What helps a small helical binder on a greasy, positively charged protein surface?

The problem at this site is mixed chemistry. The target is a pyridoxamine 5'-phosphate oxidase N-terminal domain-containing protein from Myxococcia, and the chosen surface combines oily and aromatic side chains with several arginines and lysines. A binder has to cover the grease without leaving polar and charged groups poorly matched. The binder here is a 63-residue minibinder built from helices. Every structure and every outcome below was computed, by predicting the complex and judging its interface; nothing was measured, and whether any of these designs really binds is unknown.

Target sequence: MSAFEKLAKARYVNLETYRKNGSAVQTPVWVARDDGDLVVFTNGDSYKVKRLRHNPKLRIAECSVRGALKGPWHQAIAHVVEDESRKQSAIQAIRDKYGWQMTLVDIGARLGGTKKNWAVLAIRLTGDE
Starting binder: SAEFFEYLAGLTIAEIEELVKENPENEILREIYATLKKAGATDREASEVLLYIAIQIKADQQP

Modelled complex:
């Protein structure tokens, strides 16, 4: 099974993104396969998105909900999906994988007082793995 | 509130499960948990989703 397939099936992946000074921030997220990409649905106003807009390089690994690693790191590049059709396809892929859990995350975020400006990240592995 | 979810993000799944049981008057917890349970979640599954939400809220604010 390829690295892509293992990551696409993982319940959580850890995204290691980088600040301007090079220090790392690791964030566990839900992930799905959409066409040839790994896709992540996230808050578009988050610092993780700001970091990726500045530096699209990241590492990705399978993890627990808190980020404890379950597999090796893979080098990758992410970009924020701007095309609405591509964005909706990715959102649907995430909803297909996580089902009822995804719907309730939307409800929970609204109850937590966070306004949603959702973004989709498209991630491609860049290593030989 | 953001402070509340930051507190939750520091708990284990089991601690969140107990927190929900011990705080039936908490409207936010009750509404989210009841919705998850109606959708078919076990207590542990609902607590894990709540933890995921809390972790996302906390992480969204990490510079």
């Amino acid at each position: 099974m390829s690295a892509f397939e293992k990551l696409a099936k993982a319940r959580y992946v850890n995204l290691e993104t980088y600040r301007k000074n090079g220090s790392a921030v690791q964030t566990p997220v839900w992930v799905a396969r959409d066409d040839g990409d790994l896709v992540v649905f996230t808050n578009g106003d988050s610092y993780k998105v700001k970091r990726l807009r500045h530096n699209p390089k990241l590492r990705i690994a399978e993890c627990s909900v808190r980020g404890a690693l379950k597999g090796p790191w893979h080098q990758a590049i992410a970009h924020v999906v701007e095309d609405e059709s591509r964005k909706q396809s990715a959102i649907q892929a995430i909803r297909d994988k996580y089902g009822w859990q995804m719907t309730l995350v939307d409800i929970g975020a609204r109850l937590g007082g966070t306004k949603k400006n959702w973004a989709v990240l498209a991630i491609r592995l860049t290593g030989d793995e | 509130s953001a402070e509340f979810f930051e507190y939750l993000a520091g708990l284990t799944i089991a601690e969140i499960e107990e927190l929900v049981k011990e705080n039936p008057e908490n409207e936010i917890l009750r509404e989210i948990y009841a919705t998850l349970k109606k959708a078919g979640a076990t207590d542990r599954e609902a607590s894990e989703v709540l933890l995921y939400i809390a972790i996302q809220i906390k992480a969204d604010q990490q510079p």

On the target, Trp100, Leu104, Val105, Ile107, Gly108 and Leu111 lie on helices, Tyr12 and Val29 on strands, and Trp30, Val65 and Arg66 in loops. The binder meets them mainly with helices 1, 3 and 4. Each trial changed the parent sequence, meaning the best design so far.

Trial 1 was A14K + V49I. Ala14, on the binder's helix 2, had no steady target contact, while Val49, on helix 4, packed against the target's Gln101. Predicted binding was essentially unchanged, so the parent sequence stayed as it was. Lys14 still touched nothing, and Ile49 reached Trp100 as well as Gln101. Swapping one aliphatic side chain for a slightly larger one is a mild change, which probably explains the small effect.

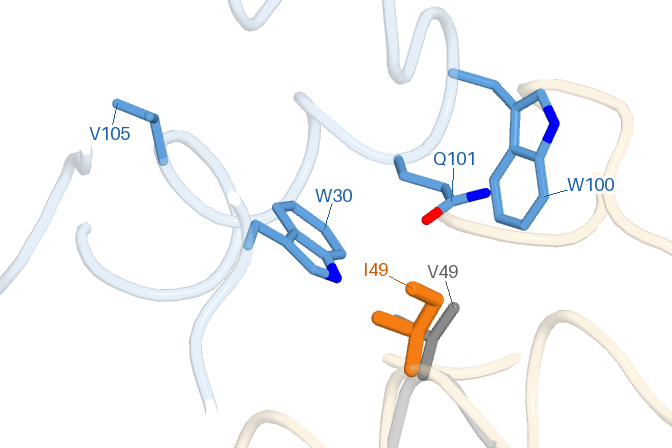
Close-up of V49I, with the old side chain in gray, the new one in orange and the target's Trp30, Trp100, Gln101 and Val105 in blue. The close-ups each come from a single predicted structure, whose polar contacts are dashed; the description keeps to bonds found in a majority of the models.

Trial 2 was L51Y + I53L, both on helix 4. Leu51 lay against the target's Arg66, and Ile53 made only marginal contact with Leu104. The modelled interface improved greatly, and both changes were carried forward. Tyr51 now packed on Val65 and Arg66 and hydrogen-bonded to Arg66, while Leu53 packed on Leu104 and Val105. Phe5 of the binder also gained contact with Gly108 and Leu111. A tyrosine can offer both a ring and a polar group to an arginine, a likely benefit, though the trial doesn't separate the two changes.

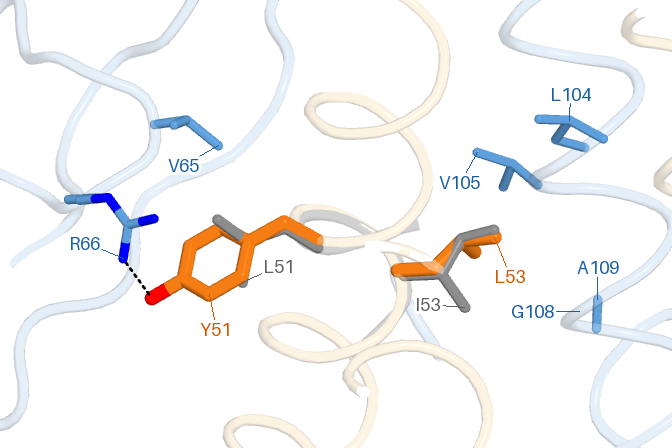
Close-up of L51Y and I53L beside the target's Val65, Arg66, Leu104, Val105, Gly108 and Ala109.

Trial 3 was T35V + Y51L. Thr35, on helix 3, packed on the target's Thr103 and Leu104; Tyr51 had the Arg66 contacts just described. The pair was predicted to be harmless, with no real gain, and the parent sequence was kept. Val35 held the same two neighbors, while Leu51 kept Arg66 but lost Val65 and the hydrogen bond. Ile55 picked up contacts with Pro28 and Arg66, which may have offset that loss.

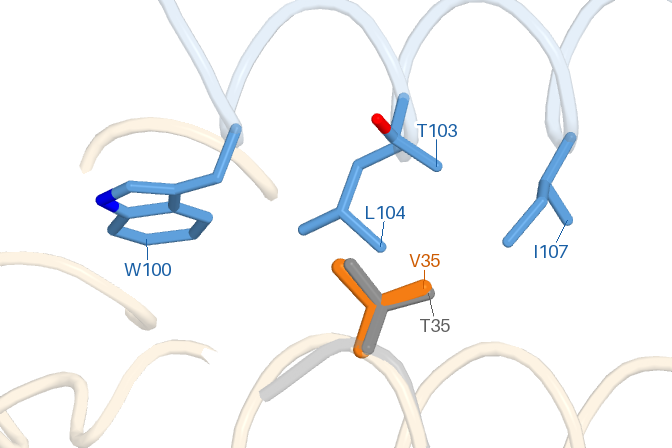
Close-up of T35V near the target's Trp100, Thr103, Leu104 and Ile107.

Trial 4 was V49T + L53F. In the parent sequence Val49 packed on Trp100, Gln101 and Leu104, and Leu53 on Leu104 and Val105. The combination was predicted to be strongly harmful and was dropped. Thr49 gained a hydrogen bond to Gln101 but lost Trp100; Phe53 left Leu104 for Gly108. The binder's Glu48 also lost its contacts with Tyr12. One plausible reason is that a more polar residue suits the oily surface around Trp100 less well, but the larger Phe53 may share the blame.

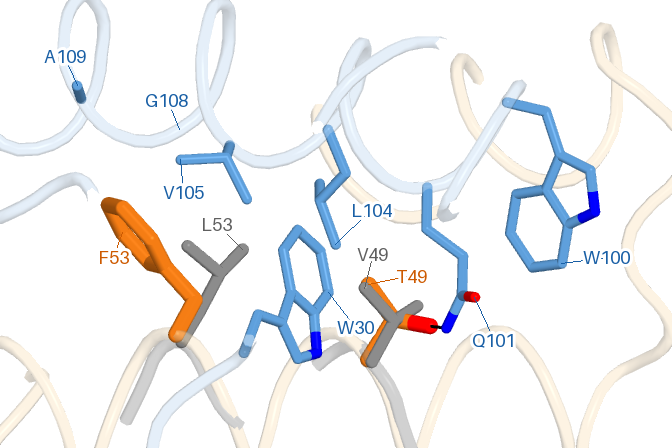
Close-up of V49T and L53F with the target's Trp30, Trp100, Gln101, Leu104, Val105, Gly108 and Ala109.

Trial 5 was F4I + L36K + A59K. Phe4 (helix 1) packed on Leu111, Leu36 (helix 3) on Trp100, and Ala59 (helix 4) on Thr27. Predicted binding was reduced, and the parent sequence stood. Ile4 hardly reached Leu111, and Lys36 had no steady contact at all. Lys59 kept Thr27 and hydrogen-bonded to the backbone of Gln26. The likeliest cost was lost oily contact at positions 4 and 36, though the three changes can't be separated.

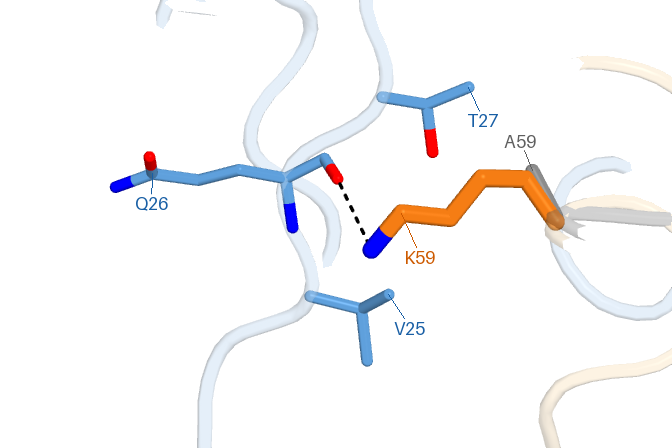
Close-up of A59K near the target's Val25, Gln26 and Thr27.

Trial 6 was E48W + Y52G + D60L, all on helix 4. Glu48 formed a salt bridge with the target's Arg11 and a hydrogen bond to Tyr12. Tyr52 packed on Tyr12, Val29, Trp30, Val65 and Val105 and hydrogen-bonded to the backbone of Trp30. Asp60 bonded to Asn43 and paired with Lys48. The modelled interface deteriorated severely, and none of the three was kept. The prediction no longer placed the binder reliably, so the new contacts can't be read. Losing two acidic groups and a large ring together is a reasonable suspect.

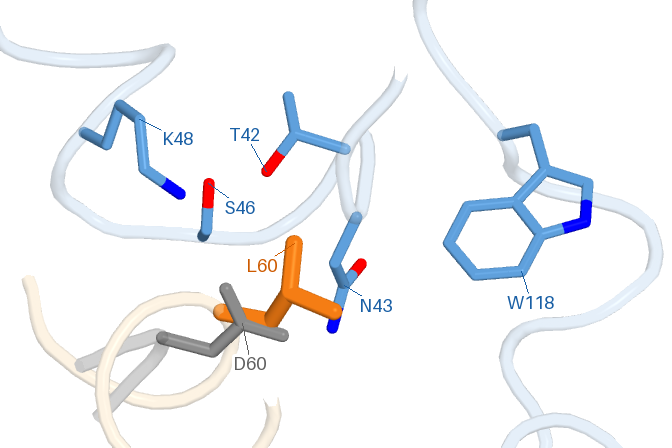
Close-up of D60L, the variant laid onto the earlier design's pose, with the target's Thr42, Asn43, Ser46, Lys48 and Trp118.

Trial 7 was Y51L + I57F. Tyr51 held Val65 and Arg66, while Ile57, also on helix 4, had no steady target contact. Predicted binding was strongly reduced, and the parent sequence was retained. Leu51 kept only Arg66, Phe57 still found no steady partner, and Phe5 lost Gly108. Losing the tyrosine's ring and polar group may have hurt, but Y51L had been harmless beside T35V, so these contacts don't fully explain the drop.

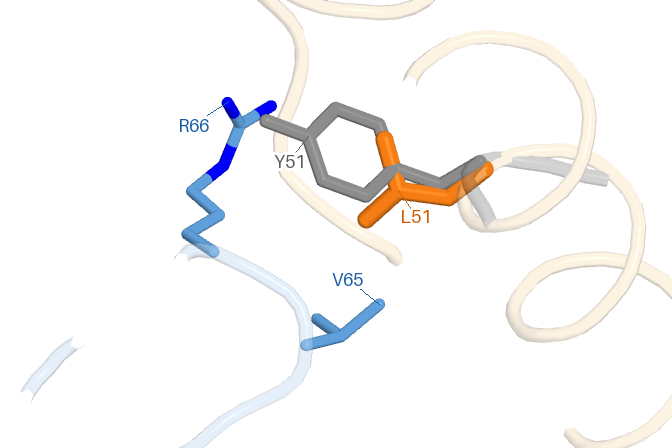
Close-up of Y51L beside the target's Val65 and Arg66.

Trial 8 was Y52F + D60E + Q62E. Tyr52 and Asp60 had the contacts given above; Gln62, in the loop at the end of the chain, packed on Val25 and hydrogen-bonded through its backbone to Arg51. The set was predicted to be harmless, but with no gain the parent sequence didn't change. Phe52 kept most of its packing without the bond to Trp30. Glu60 still bonded to Asn43 but paired with Lys116 instead of Lys48, and Glu62 formed a salt bridge with Arg19. That added charge pairing may have balanced the lost hydrogen bond.

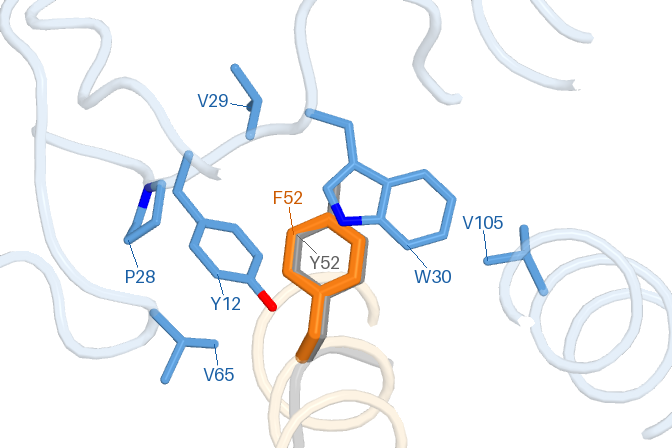
Close-up of Y52F among the target's Tyr12, Pro28, Val29, Trp30, Val65 and Val105.

Trial 9 was Y7F + I28V + L36Y. Tyr7 (helix 1) had no steady contact, Ile28 (helix 3) packed on Ile107 and Leu111, and Leu36 on Trp100. The trio was predicted to be harmful and was not adopted. Phe7 remained without contact, Val28 lost Ile107, and Tyr36 touched both Trp100 and Leu104. The shorter valine probably filled its oily spot less well, though Tyr36 could also have contributed.

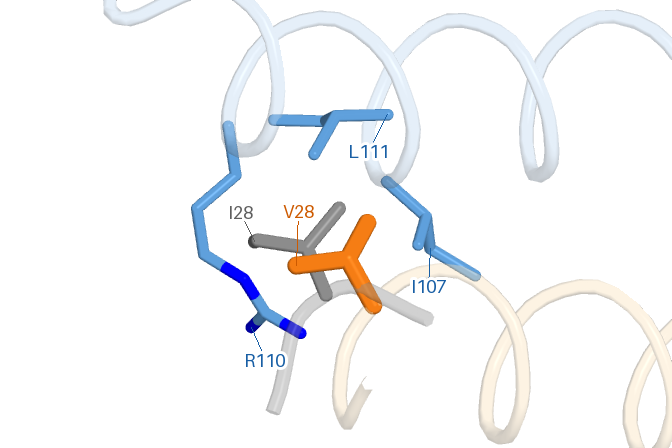
Close-up of I28V near the target's Ile107, Arg110 and Leu111.

Trial 10 was V49I + Y51L + Q61E. Val49 and Tyr51 had their usual contacts, and Gln61, near the end of helix 4, only grazed Tyr47. The modelled interface deteriorated badly, leaving the parent sequence in place. Ile49 kept Trp100 and Gln101 but not Leu104, Leu51 kept only Val65, and Glu61 still just grazed Tyr47. Since V49I had been harmless earlier, the loss of Tyr51's bond to Arg66 is a likelier culprit, but not a proven one.

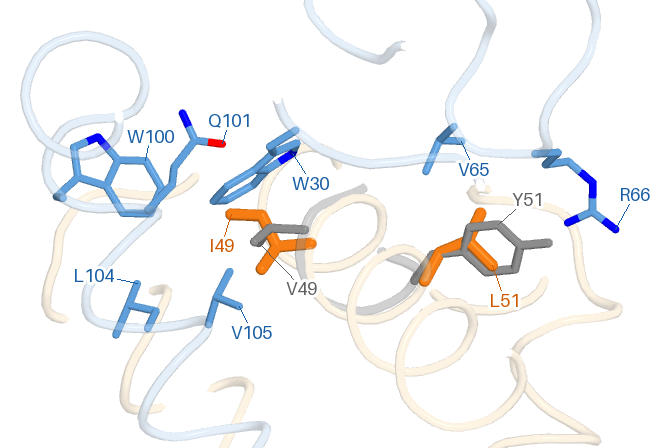
Close-up of V49I and Y51L with the target's Trp30, Val65, Arg66, Trp100, Gln101, Leu104 and Val105.

Trial 11 was F5M + A39T. Phe5 packed on Gly108 and Leu111, and Ala39, on helix 3, on Trp100. Predicted binding was reduced, so neither change went forward. Met5 kept Leu111 but lost Gly108, while Thr39 still packed on Trp100. The missing aromatic ring at position 5 is one possible reason.

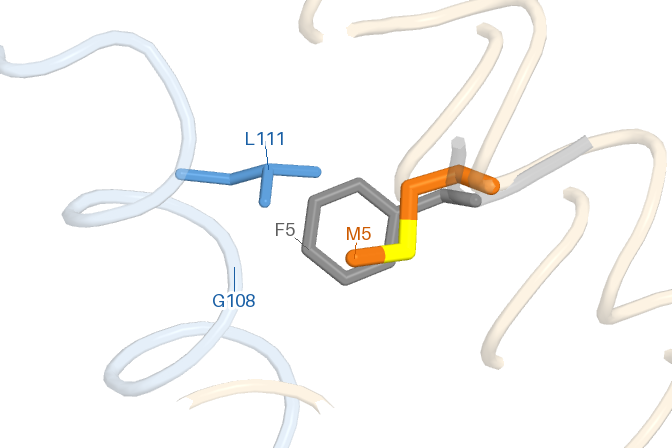
Close-up of F5M near the target's Gly108 and Leu111.

Trial 12 was I32V + Y52F + P63E. Ile32 (helix 3) packed on Leu104; Tyr52 was as before; Pro63, the last residue, packed on Tyr47 and hydrogen-bonded through its backbone to Arg19 and Arg51. The combination was predicted to be strongly harmful, and the parent sequence survived intact. Val32 moved from Leu104 to Ile107, Phe52 lost the bond to Trp30, and Glu63 lost Arg51 while gaining a hydrogen bond to Tyr47. Y52F had been tolerated in Trial 8, so its partners probably mattered, perhaps through the smaller Val32.

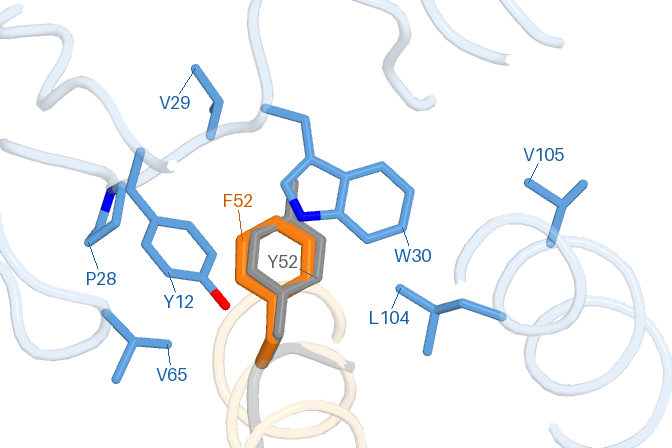
Close-up of Y52F with the target's Tyr12, Pro28, Val29, Trp30, Val65, Leu104 and Val105.

Trial 13 was F5W + V49S + Y52F, replacing side chains that packed on Gly108 and Leu111, on Trp100, Gln101 and Leu104, and around Trp30. Predicted binding fell sharply, and all three were discarded. Trp5 kept only Leu111, Ser49 only Leu104, and Phe52 again lacked the hydrogen bond. Serine is small and polar, so it probably covered the oily surface poorly, though the other changes may have added to the loss.

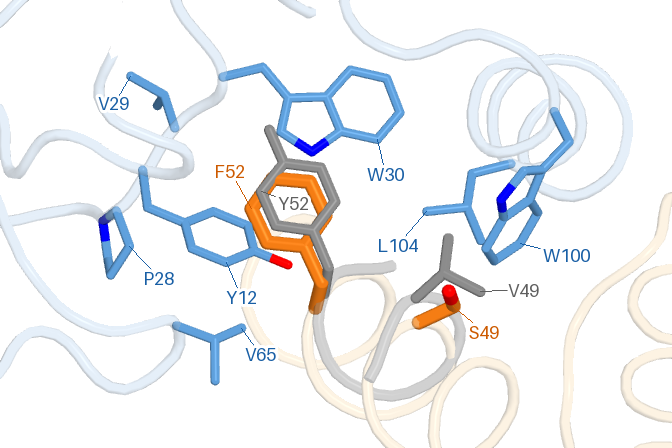
Close-up of V49S and Y52F with the target's Tyr12, Pro28, Val29, Trp30, Val65, Trp100 and Leu104.

Trial 14 was V49I + L53I + I57F. Val49 packed on Trp100, Gln101 and Leu104, Leu53 on Leu104 and Val105, and Ile57 on nothing steady. The set was predicted to be helpful, a plain gain, and all three changes entered the parent sequence. Ile49 added Trp30 to its contacts, Ile53 kept both of its neighbors, and Phe57 now packed on Gly108 and Gly112. More oily contact is the likely reason, though the credit can't be divided.

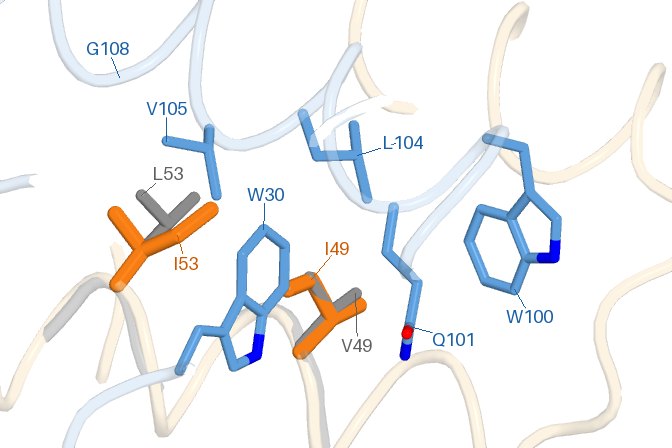
Close-up of V49I and L53I with the target's Trp30, Trp100, Gln101, Leu104, Val105 and Gly108.

Trial 15 was Y51W + I53V. Tyr51 packed on Val65 and Arg66 with its hydrogen bond to Arg66, and Ile53 packed on Leu104 and Val105. Predicted binding held level, and the parent sequence was kept. Trp51 packed on the same two residues without the hydrogen bond, and Val53 kept only Val105. The larger aromatic surface may have made up for the lost polar contact.

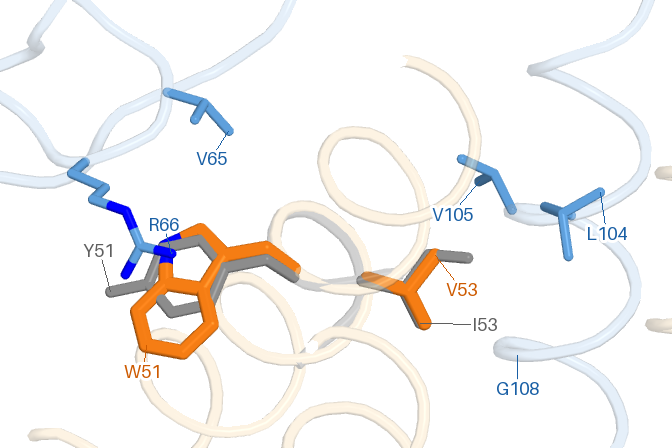
Close-up of Y51W and I53V with the target's Val65, Arg66, Leu104, Val105 and Gly108.

Trial 16 was L36Q + Y51L + F57L. Leu36 packed on Trp100 and Leu104, Tyr51 on Val65 and Arg66, and Phe57 on Gly108 and Gly112. The modelled interface deteriorated sharply, and the parent sequence was left alone. Gln36 barely reached Trp100, Leu51 kept only Val65, and Leu57 made only marginal contacts. All three sites lost contact, so the likely cause is a shared loss of oily and aromatic cover.

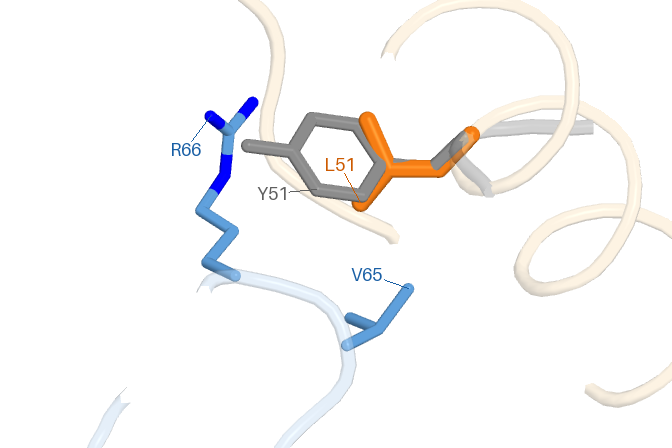
Close-up of Y51L beside the target's Val65 and Arg66.

The best design overall was therefore the one from Trial 14, predicted to be a large improvement on the start. It differs from the starting binder by V49I, L51Y and I57F; position 53 went to leucine and came back to isoleucine.

Final binder: SAEFFEYLAGLTIAEIEELVKENPENEILREIYATLKKAGATDREASEILYYIAIQFKADQQP

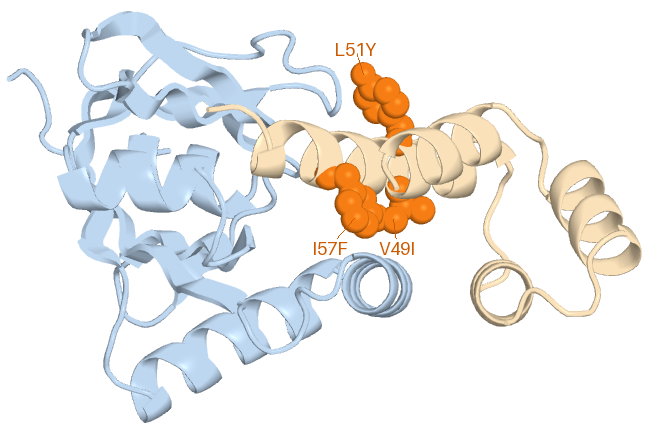
The whole final complex, with the target in pale blue, the binder in pale orange and the side chains that differ from the start as orange spheres.

So what does this target want? The predictions favor an oily face built from helices 1, 3 and 4. Around Trp100 and Leu104, they favor Leu36 and a valine or isoleucine at 49. Lysine, tyrosine and glutamine at 36, and threonine and serine at 49, appeared only in harmful trials, always with other changes. Phe4, Phe5, Ile28 and Ile32 cover the stretch from Leu104 to Leu111, and every replacement tried there came in a losing combination. Position 53 accepted leucine, isoleucine or valine; phenylalanine appeared only in a harmful pair.

Next to Val65 and Arg66, a large aromatic at 51 looks best. Leucine there was harmless once and accompanied strong losses three times, so it is a risk rather than a settled failure. Position 52 seems to need a ring near Trp30: phenylalanine was tolerated once, but glycine appeared only in a trial that lost the binding pose. Phe57 is worth having when it reaches Gly108 and Gly112, as it did in only one of its two introductions.

At the charged edge, the predictions favor an acid at 60, near Asn43 and Lys48, and Glu48 near Arg11 and Tyr12. Above all, avoid putting small or polar side chains against the oily helices, and avoid removing several anchors at once.